# Substitutions in a nanobody directed at a Bet v I/Major latex protein domain

The target was a Bet v I/Major latex protein domain-containing protein from Bacillota.

Target sequence: MINSNNTTLLNVKLNSTEKKITNIEHVNCIMSVSYRIKDDKVMLWFQTSCKEGNNVIFEMECEYKCSIEEYDDEKEKIMNLVSNVSPKVEELVALFTSQMLVDA

Starting nanobody, numbered sequentially along the chain: QVQLVESGGGSVQAGGSLRLSCVASGDTFNLFQMGWFRQAPGKEREGVAALGAFSGKTYYADSVKGRFTVSLDNAKNTVYLQMNSLKPEDTALYYCAASSLLSYGRLRPENYGYWGQGTQVTVSA

Computed backbone of the complex, before any changes:
């Protein structure tokens, strides 16, 4: 269990195009992460767009607030936080894709 | 920009082992998948093994399950492929690849945007 950081999900926005997934193996999600530092916290902002071929199925945004112990290097700190949070974001993506299958 | 550099290829007899390494550099924190692919002469490039760069989940082609292990050292931005019980049919040029996509077709080459130059693995009978 990785729990070296206090991580709080602040918000999630999901925008569905109402299209269904016909072949899960052709679904690709473009994911990006950005960060900012506010009041000694690191805010992580994940943006996700999931497509089957050229068809957007849904877009999702989520924001996490993170408190962690000090690291010597800001890049190492950010990479560690992203590493802790990304699996949680991937679980959200998996949950939403599972509900958008044509045979679901 | 991301650069991938493979190493560890070589010649080995059947039953032997090799460990491939791939060092990623550049803007790597948006890389969500990394994998190993191979191409034998006259054949299409095929997926061998992949992992979620942050989740740590691993995926293998049926032909290598139980023999190959993919792993990642996040501190060194290095992905490894441990290849055991090598067979002549494993002879190929092996490529490291990375993607900013979270893809459900994790062993499909078209889902990867960054590629290394390849390292040759030759397995003699």
């Amino acid at each position: 269990m990785i729990n070296s950081n206090n991580t709080t999900l602040l918000n999630v926005k999901l925008n569905s195009t109402e299209k269904k997934i016909t072949n899960i193996e052709h679904v690709n999600c473009i994911m990006s992460v950005s960060y900012r530092i506010k009041d000694d916290k690191v805010m992580l902002w994940f943006q996700t767009s999931c497509k089957e071929g050229n068809n957007v199925i849904f877009e999702m945004e989520c924001e996490y607030k993170c408190s962690i112990e000090e690291y010597d290097d800001e890049k190492e700190k950010i990479m560690n936080l992203v590493s802790n949070v990304s699996p949680k974001v991937e679980e959200l993506v998996a949950l939403f894709t599972s509900q958008m299958l044509v045979d679901a | 920009q991301v650069q991938l550099v493979e190493s560890g290829g070589g010649s080995v007899q059947a039953g032997g082992s090799l460990r491939l390494s791939c060092v990623a550099s550049g803007d790597t924190f948006n890389l969500f998948q990394m994998g190993w692919f191979r191409q034998a002469p006259g054949k299409e490039r095929e997926g061998v093994a992949a992992l979620g760069a942050f989740s740590g989940k691993t995926y293998y082609a049926d032909s290598v399950k139980g023999r190959f292990t993919v792993s990642l050292d996040n501190a060194k931005n290095t992905v490894y492929l441990q290849m055991n019980s090598l067979k002549p049919e494993d002879t190929a040029l092996y490529y490291c690849a990375a993607s900013s996509l979270l893809s459900y077709g994790r062993l499909r080459p078209e889902n990867y945007g960054y590629w290394g130059q390849g390292t040759q693995v030759t397995v003699s009978a």

All structures and effects on binding were computed, and none was measured.

(1) The first step introduced Thr28Leu + Phe54Trp. In the binder, Thr28 of CDR1 had grazed target Met79, while Phe54 of CDR2 had rested on the helical residues Met79, Val82, Ser83 and Ser86. The predicted effect on binding was neutral, and the starting design remained the incumbent. Leu28 made no lasting contact, and Trp54 kept all of those partners except Val82, so the extra bulk apparently found nothing more to cover.

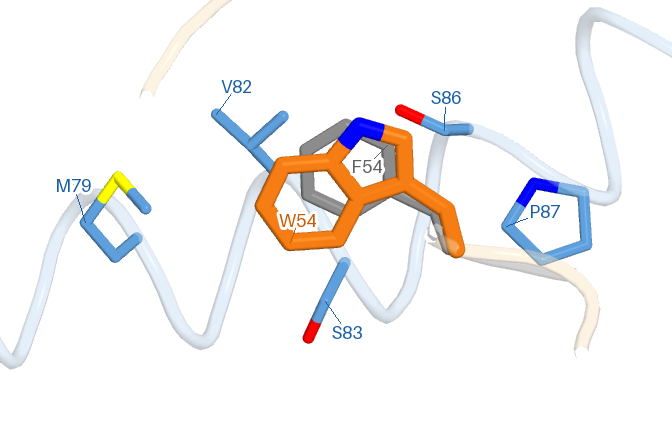
Phe54Trp beside target Met79, Val82, Ser83, Ser86 and Pro87, with the old side chain gray, the new one orange and the target's residues blue. Throughout, dashed lines are the polar contacts of just the one model drawn; a bond that most other predictions lack is treated as absent in the text.

(2) Phe32Leu + Tyr104Phe followed. Phe32 of CDR1 had touched target Met31; Tyr104 of CDR3 had lain against Ile24, Val27 and Thr97, with hydrogen bonds to Thr97 and, backbone to backbone, Val27. The binder bearing both was predicted to stick better and became the incumbent. Leu32 retained Met31, while Phe104 gave up the Thr97 bond and added Val93 and Ala94. Binder Arg108 now engaged Glu25 and His26, and Ser55 bonded to Glu90, although Leu101 left Ile30 and Leu102 left Met31. Removing the hydroxyl may have suited this largely nonpolar pocket, but neither substitution was tested alone.

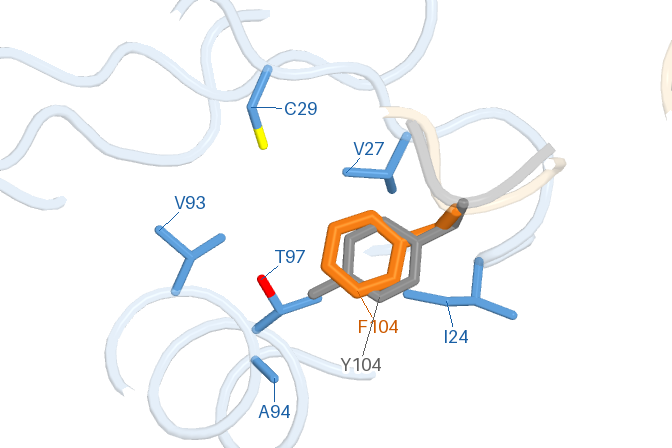
Tyr104Phe among target Ile24, Val27, Cys29, Val93, Ala94 and Thr97.

(3) In Phe54Ser + Arg108Ser, the phenylalanine had covered target Val82, Ser83 and Ser86, and the CDR3 arginine had leaned on Glu25 and His26, hydrogen-bonding to the latter. The variant's predicted affinity sank far below the incumbent's. No reliable complex was obtained; two short serines probably left both patches uncovered.

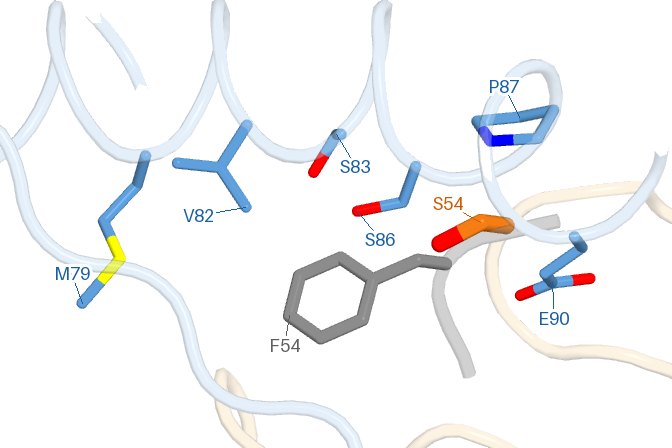
Phe54Ser near target Val82, Ser83, Ser86 and Pro87.

(4) Arg108Glu reversed the charge of the binder residue adjoining target Glu25 and His26. As a result, much predicted affinity was lost. The variant could not be placed with confidence, plausibly because its new carboxylate would repel Glu25.

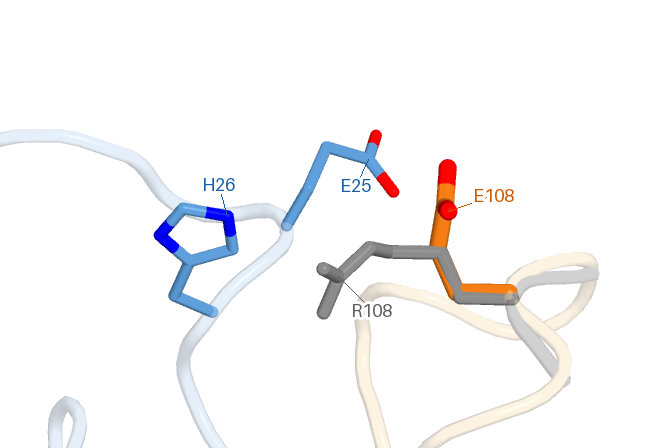
Arg108Glu beside target Glu25 and His26.

(5) Phe104Ser + Gly105Arg altered adjacent CDR3 residues. The ring had filled the pocket of target Ile24, Val27, Val93, Ala94 and Thr97, and the glycine had made a backbone hydrogen bond with Glu25. In the prediction, this looked like a far worse binder than the incumbent, with no dependable binding mode. An emptied pocket, crowding at position 105, or both could have been responsible.

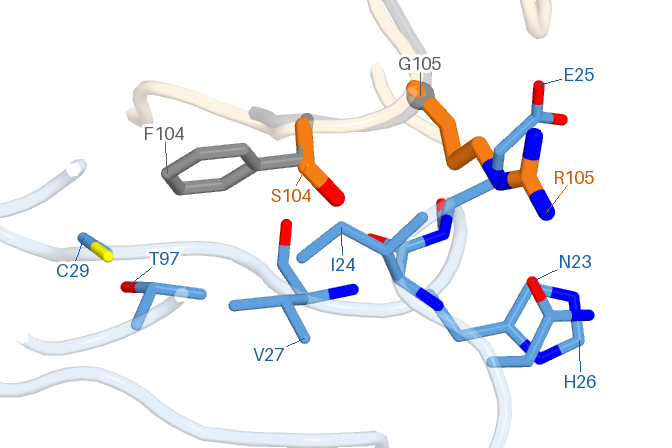
Phe104Ser + Gly105Arg laid onto the earlier design's pose, near target Ile24, Glu25, Val27 and Thr97.

(6) Leu32Arg replaced a side chain whose only partner had been target Met31. The computed effect was favorable for binding, and the variant became the incumbent. Arg32 still lay against Met31 and added hydrogen bonds to its backbone and to Ser86. Binder Phe54 gained Pro87, while Ser55 lost its bond to Glu90. Arginine probably suited the site because its aliphatic stem preserved the nonpolar contact while its charged tip reached polar groups near the acidic Glu90.

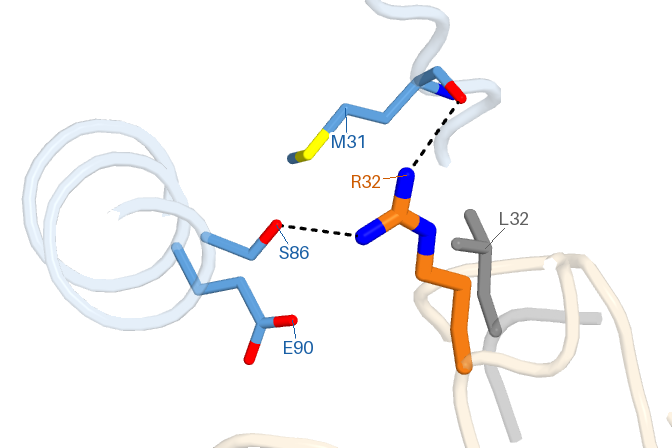
Leu32Arg with target Met31, Ser86 and Glu90.

(7) Arg32Glu + Arg108Tyr exchanged two binder arginines, one bonded to target Met31 and Ser86, the other to His26. The binder bearing them was predicted to stick far worse than the incumbent, and its placement was uncertain. The pair removed positive charge near both Glu90 and Glu25 and put an acid near the former, which may explain the loss without apportioning it.

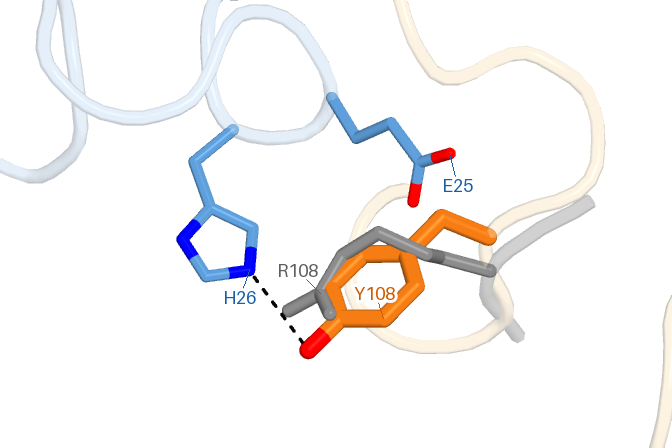
Arg108Tyr beside target Glu25 and His26.

(8) Gly105Ser added a small side chain where the binder's backbone had bonded to target Glu25. Predicted affinity fell far below the incumbent's. Ser105 only brushed Glu25, and binder Arg108, Leu102 and Phe54 lost contact with Glu25, Val93 and Pro87, respectively, although Phe29 gained Val33 and Phe54 gained Val82. These scattered shifts suggested that the loop needed glycine's small size or conformational freedom to seat properly.

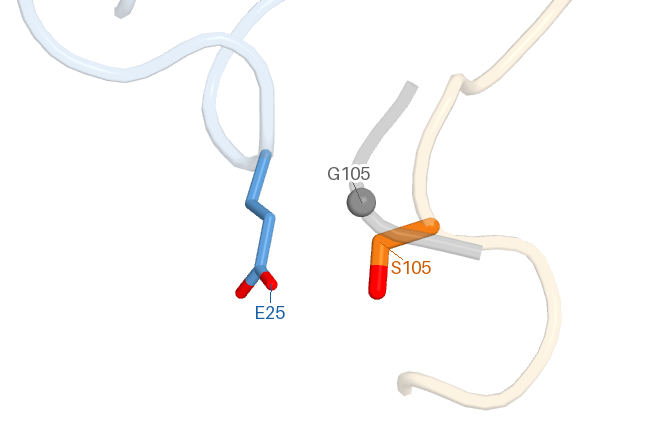
Gly105Ser next to target Glu25.

(9) Leu101Trp enlarged a CDR3 residue that had rested on Asn28 in a target strand. With this substitution, a large amount of predicted affinity was lost. No trustworthy complex emerged, perhaps because the rigid indole could not fit where the loop ran alongside the strand.

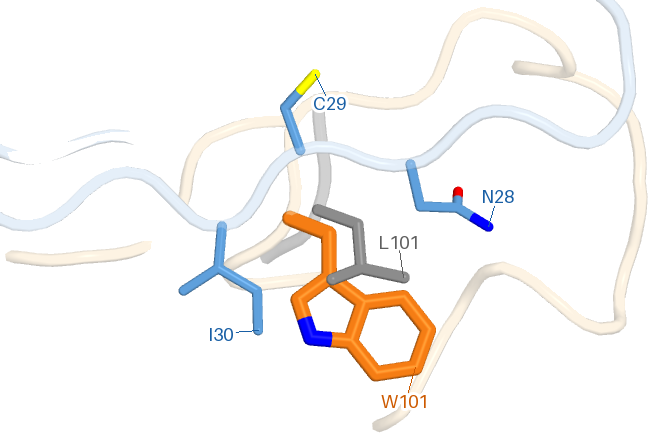
Leu101Trp by target Asn28, Cys29 and Ile30.

(10) The next step combined Phe54Tyr + Asn111Asp. The ring had contacted target Ser83, Ser86 and Pro87, and the CDR3 asparagine had hydrogen-bonded to Asn28. The modelled variant looked like a much poorer binder than the incumbent. Both new residues nevertheless kept those contacts; binder Arg108 traded its His26 bond for one to the Glu25 backbone, and Phe29 gained Val33. The contacts did not readily explain so large a loss, though an added acid near Glu25 might have contributed.

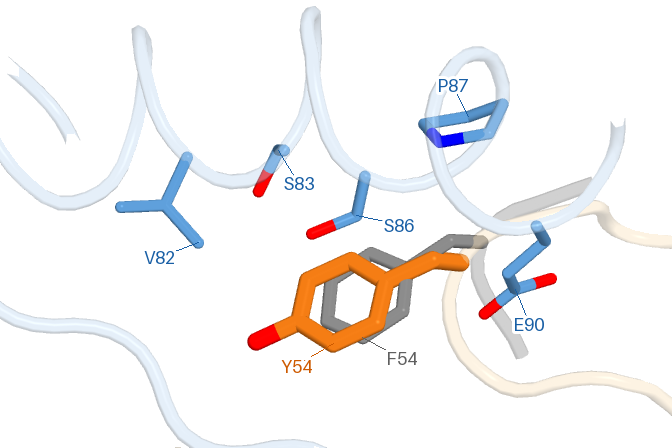
Phe54Tyr against target Ser83, Ser86 and Pro87.

(11) Phe104Asn + Arg108Lys changed the ring in the target's Ile24 and Val27 pocket and the arginine beside Glu25 and His26. The predicted effect was strongly unfavorable for binding, and no convincing arrangement was found. Asparagine was probably too small and polar for the pocket, so the step could not show whether lysine alone would be tolerated.

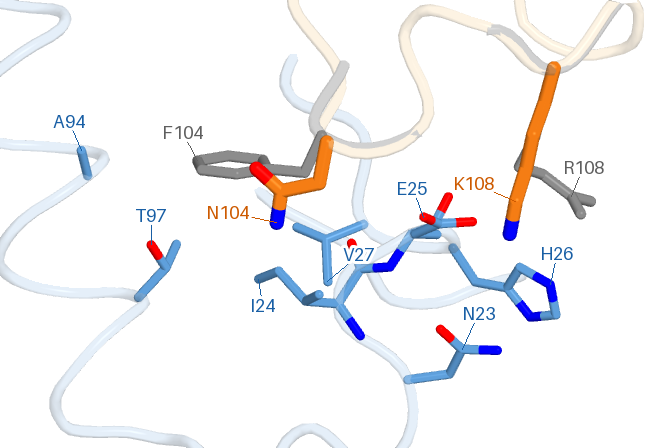
Phe104Asn + Arg108Lys laid onto the earlier design's pose, near target Ile24, Glu25, His26, Val27 and Thr97.

(12) Arg108Ile put a branched hydrocarbon in place of the side chain that had touched target Glu25 and bonded to His26. This binder was predicted to stick far less well than the incumbent. Ile108 retained Glu25 but lost His26. Elsewhere, binder Phe29, Phe54 and Leu102 each shed a contact, while Ser55 reached Pro87 and Asn111 bonded to the Glu25 backbone. Together with the glutamate result, this implied that the position benefited from arginine's reach, charge and hydrogen bonding.

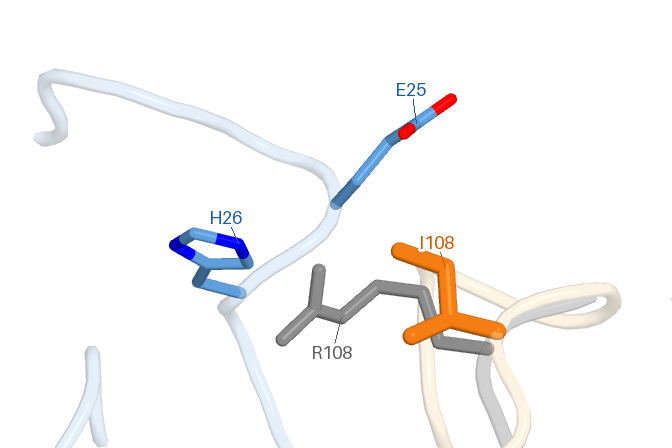
Arg108Ile beside target Glu25 and His26.

(13) Asn111Lys replaced the binder amide that had hydrogen-bonded to target Asn28. The variant's computed affinity dropped far beneath the incumbent's, and its position on the target was unresolved. Lysine may have been too long to reproduce that close polar pairing.

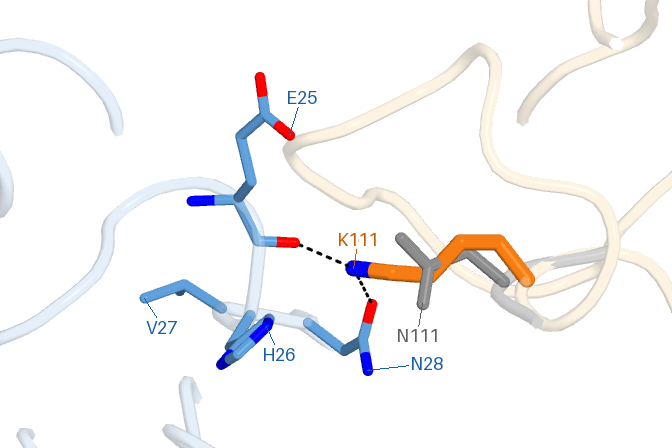
Asn111Lys near target Glu25, His26, Val27 and Asn28.

(14) Phe104Val shortened the side chain that had spanned target Ile24, Val27, Val93, Ala94 and Thr97. As a result, predicted affinity was sharply reduced. Val104 kept Ile24 and Val27, including the backbone bond, but no longer reached the helix bearing the other residues. Binder Phe54 slid from Ser83 and Pro87 to Val82, which Phe29 left, and Ser55 gained Pro87 and Glu90. Hydrophobicity alone thus appeared insufficient without the size to bridge the pocket.

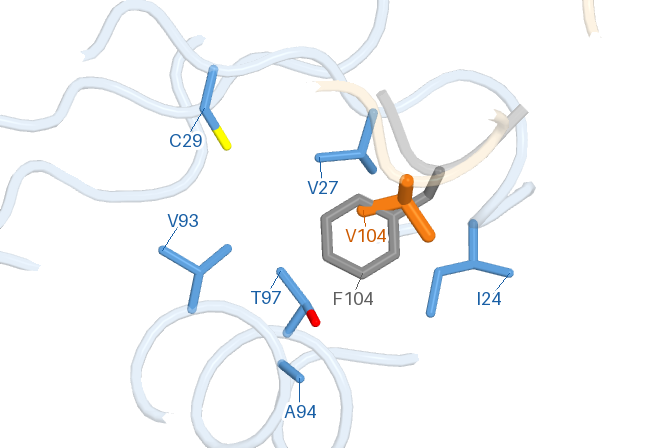
Phe104Val among target Ile24, Val27, Val93, Ala94 and Thr97.

(15) Phe29Trp + Phe104Leu changed the CDR1 ring lying on target Met79 and Val82 together with the CDR3 pocket residue. The variant looked, by prediction, like a far weaker binder than the incumbent. Trp29 held no stable contact, and Leu104 kept Ile24, Val27 and Thr97 but missed Val93 and Ala94. Binder Arg32, Phe54 and Leu102 also lost contacts, whereas Ser55 and Asn111 gained some. Incomplete filling of the pocket was again plausible, though the displaced CDR1 ring could have mattered as much.

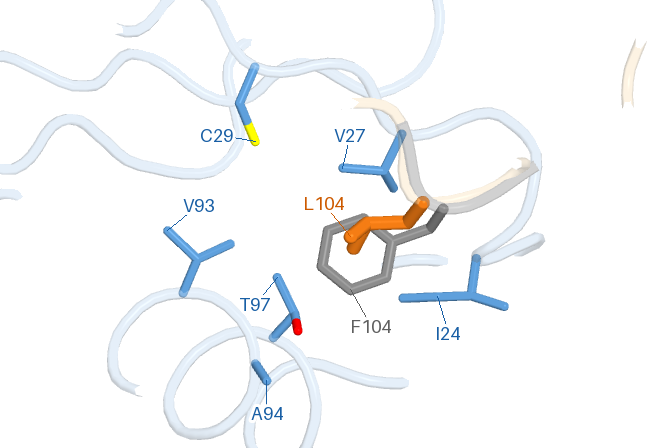
Phe104Leu among target Ile24, Val27, Val93, Ala94 and Thr97.

(16) Leu102Phe + Arg106Pro both fell within CDR3. Leu102 had touched target Glu90 and Val93 and shared a backbone hydrogen bond with Cys29; Arg106 had had no persistent partner. The predicted effect was favorable for binding, and the variant became the incumbent. Phe102 preserved those interactions and added packing against Cys29 and Met31, while Pro106 stayed clear of the target. Binder Gly105 lost its Glu25 bond, suggesting that this bond was not itself essential. The ring may have better filled the space between strand and helix, and proline may have stiffened the loop, but their contributions were not separated.

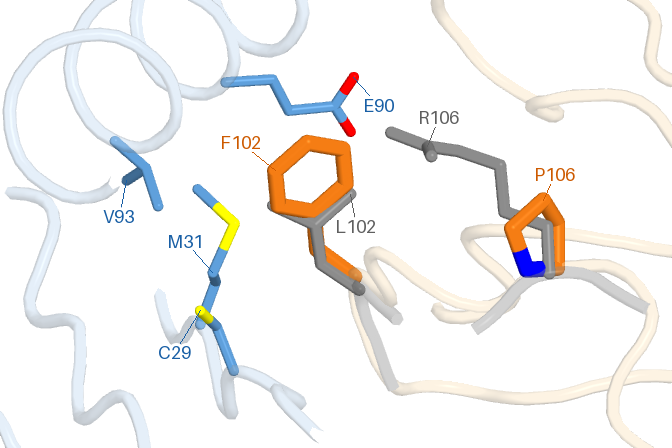
Leu102Phe + Arg106Pro with target Cys29, Met31, Glu90 and Val93.

(17) Ser103Asp + Arg108Gln replaced the binder residues hydrogen-bonded to target Asn28 and His26, respectively. The resulting binder was predicted to stick far worse than the incumbent and could not be positioned reliably. Both substitutions made CDR3 more negative, which probably suited a surface bearing Glu25 and Glu90 poorly.

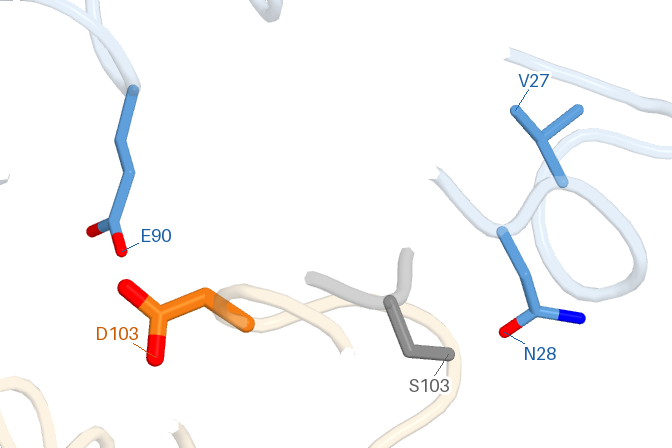
Ser103Asp, with the variant laid onto the earlier design's pose, near target Val27, Asn28 and Glu90.

(18) Phe54Met + Phe104Tyr altered the ring on target Ser83, Ser86 and Pro87 and restored the original residue in the Ile24 and Val27 pocket. Predicted affinity sank far below the incumbent's, with no credible complex. Tyrosine had been accommodated in the starting design, so its hydroxyl alone was not an obvious explanation; losing the flat ring at position 54 may also have contributed.

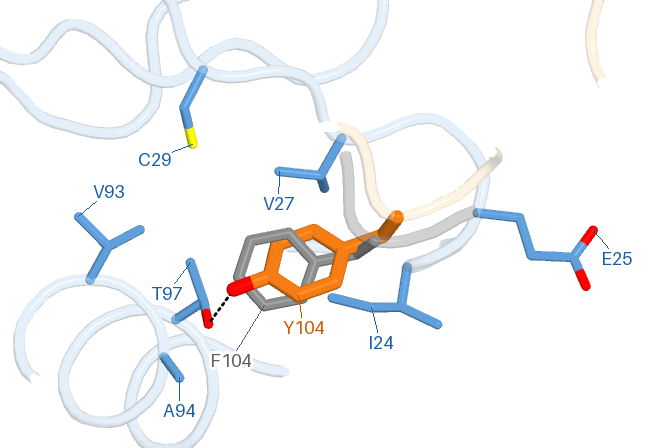
Phe104Tyr among target Ile24, Val27, Val93, Ala94 and Thr97.

The best design overall came from step 16 and carried Phe32Arg + Leu102Phe + Tyr104Phe + Arg106Pro relative to the start. It was predicted to bind far better than the starting nanobody, through a confidently modelled interface in which binder Arg32 formed a salt bridge with target Glu90.

Final sequence: QVQLVESGGGSVQAGGSLRLSCVASGDTFNLRQMGWFRQAPGKEREGVAALGAFSGKTYYADSVKGRFTVSLDNAKNTVYLQMNSLKPEDTALYYCAASSLFSFGPLRPENYGYWGQGTQVTVSA

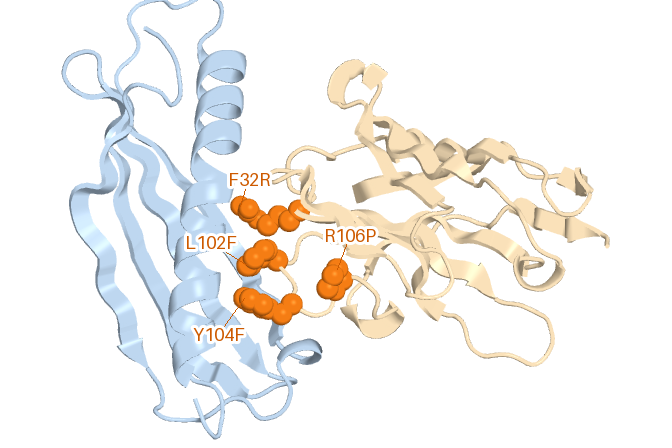
The whole final complex, with the target pale blue, the binder pale orange and the side chains that differ from the start as orange spheres.

The predictions favored a CDR3 that paired its backbone with target Val27 and Cys29 and set aromatic rings between that strand and the neighboring helix. Phenylalanine at binder position 104 spanned Ile24, Val27, Val93, Ala94 and Thr97, while phenylalanine at 102, introduced together with Pro106, covered Cys29, Met31, Glu90 and Val93. Around this core, the preferred designs kept binder Leu101, Ser103 and Asn111 at target Asn28, and binder Phe29 and Phe54 on the helical surface from Met79 to Pro87. They also placed arginine at 32, facing Met31 and Glu90, and at 108, facing Glu25 and His26.

The clearest things to avoid, each predicted to weaken binding on its own, were valine at 104, serine in place of Gly105, tryptophan at 101, lysine at 111, and glutamate or isoleucine at 108. More broadly, the predictions argued against underfilling the nonpolar pocket, crowding CDR3, or bringing acidic side chains toward the target's glutamates.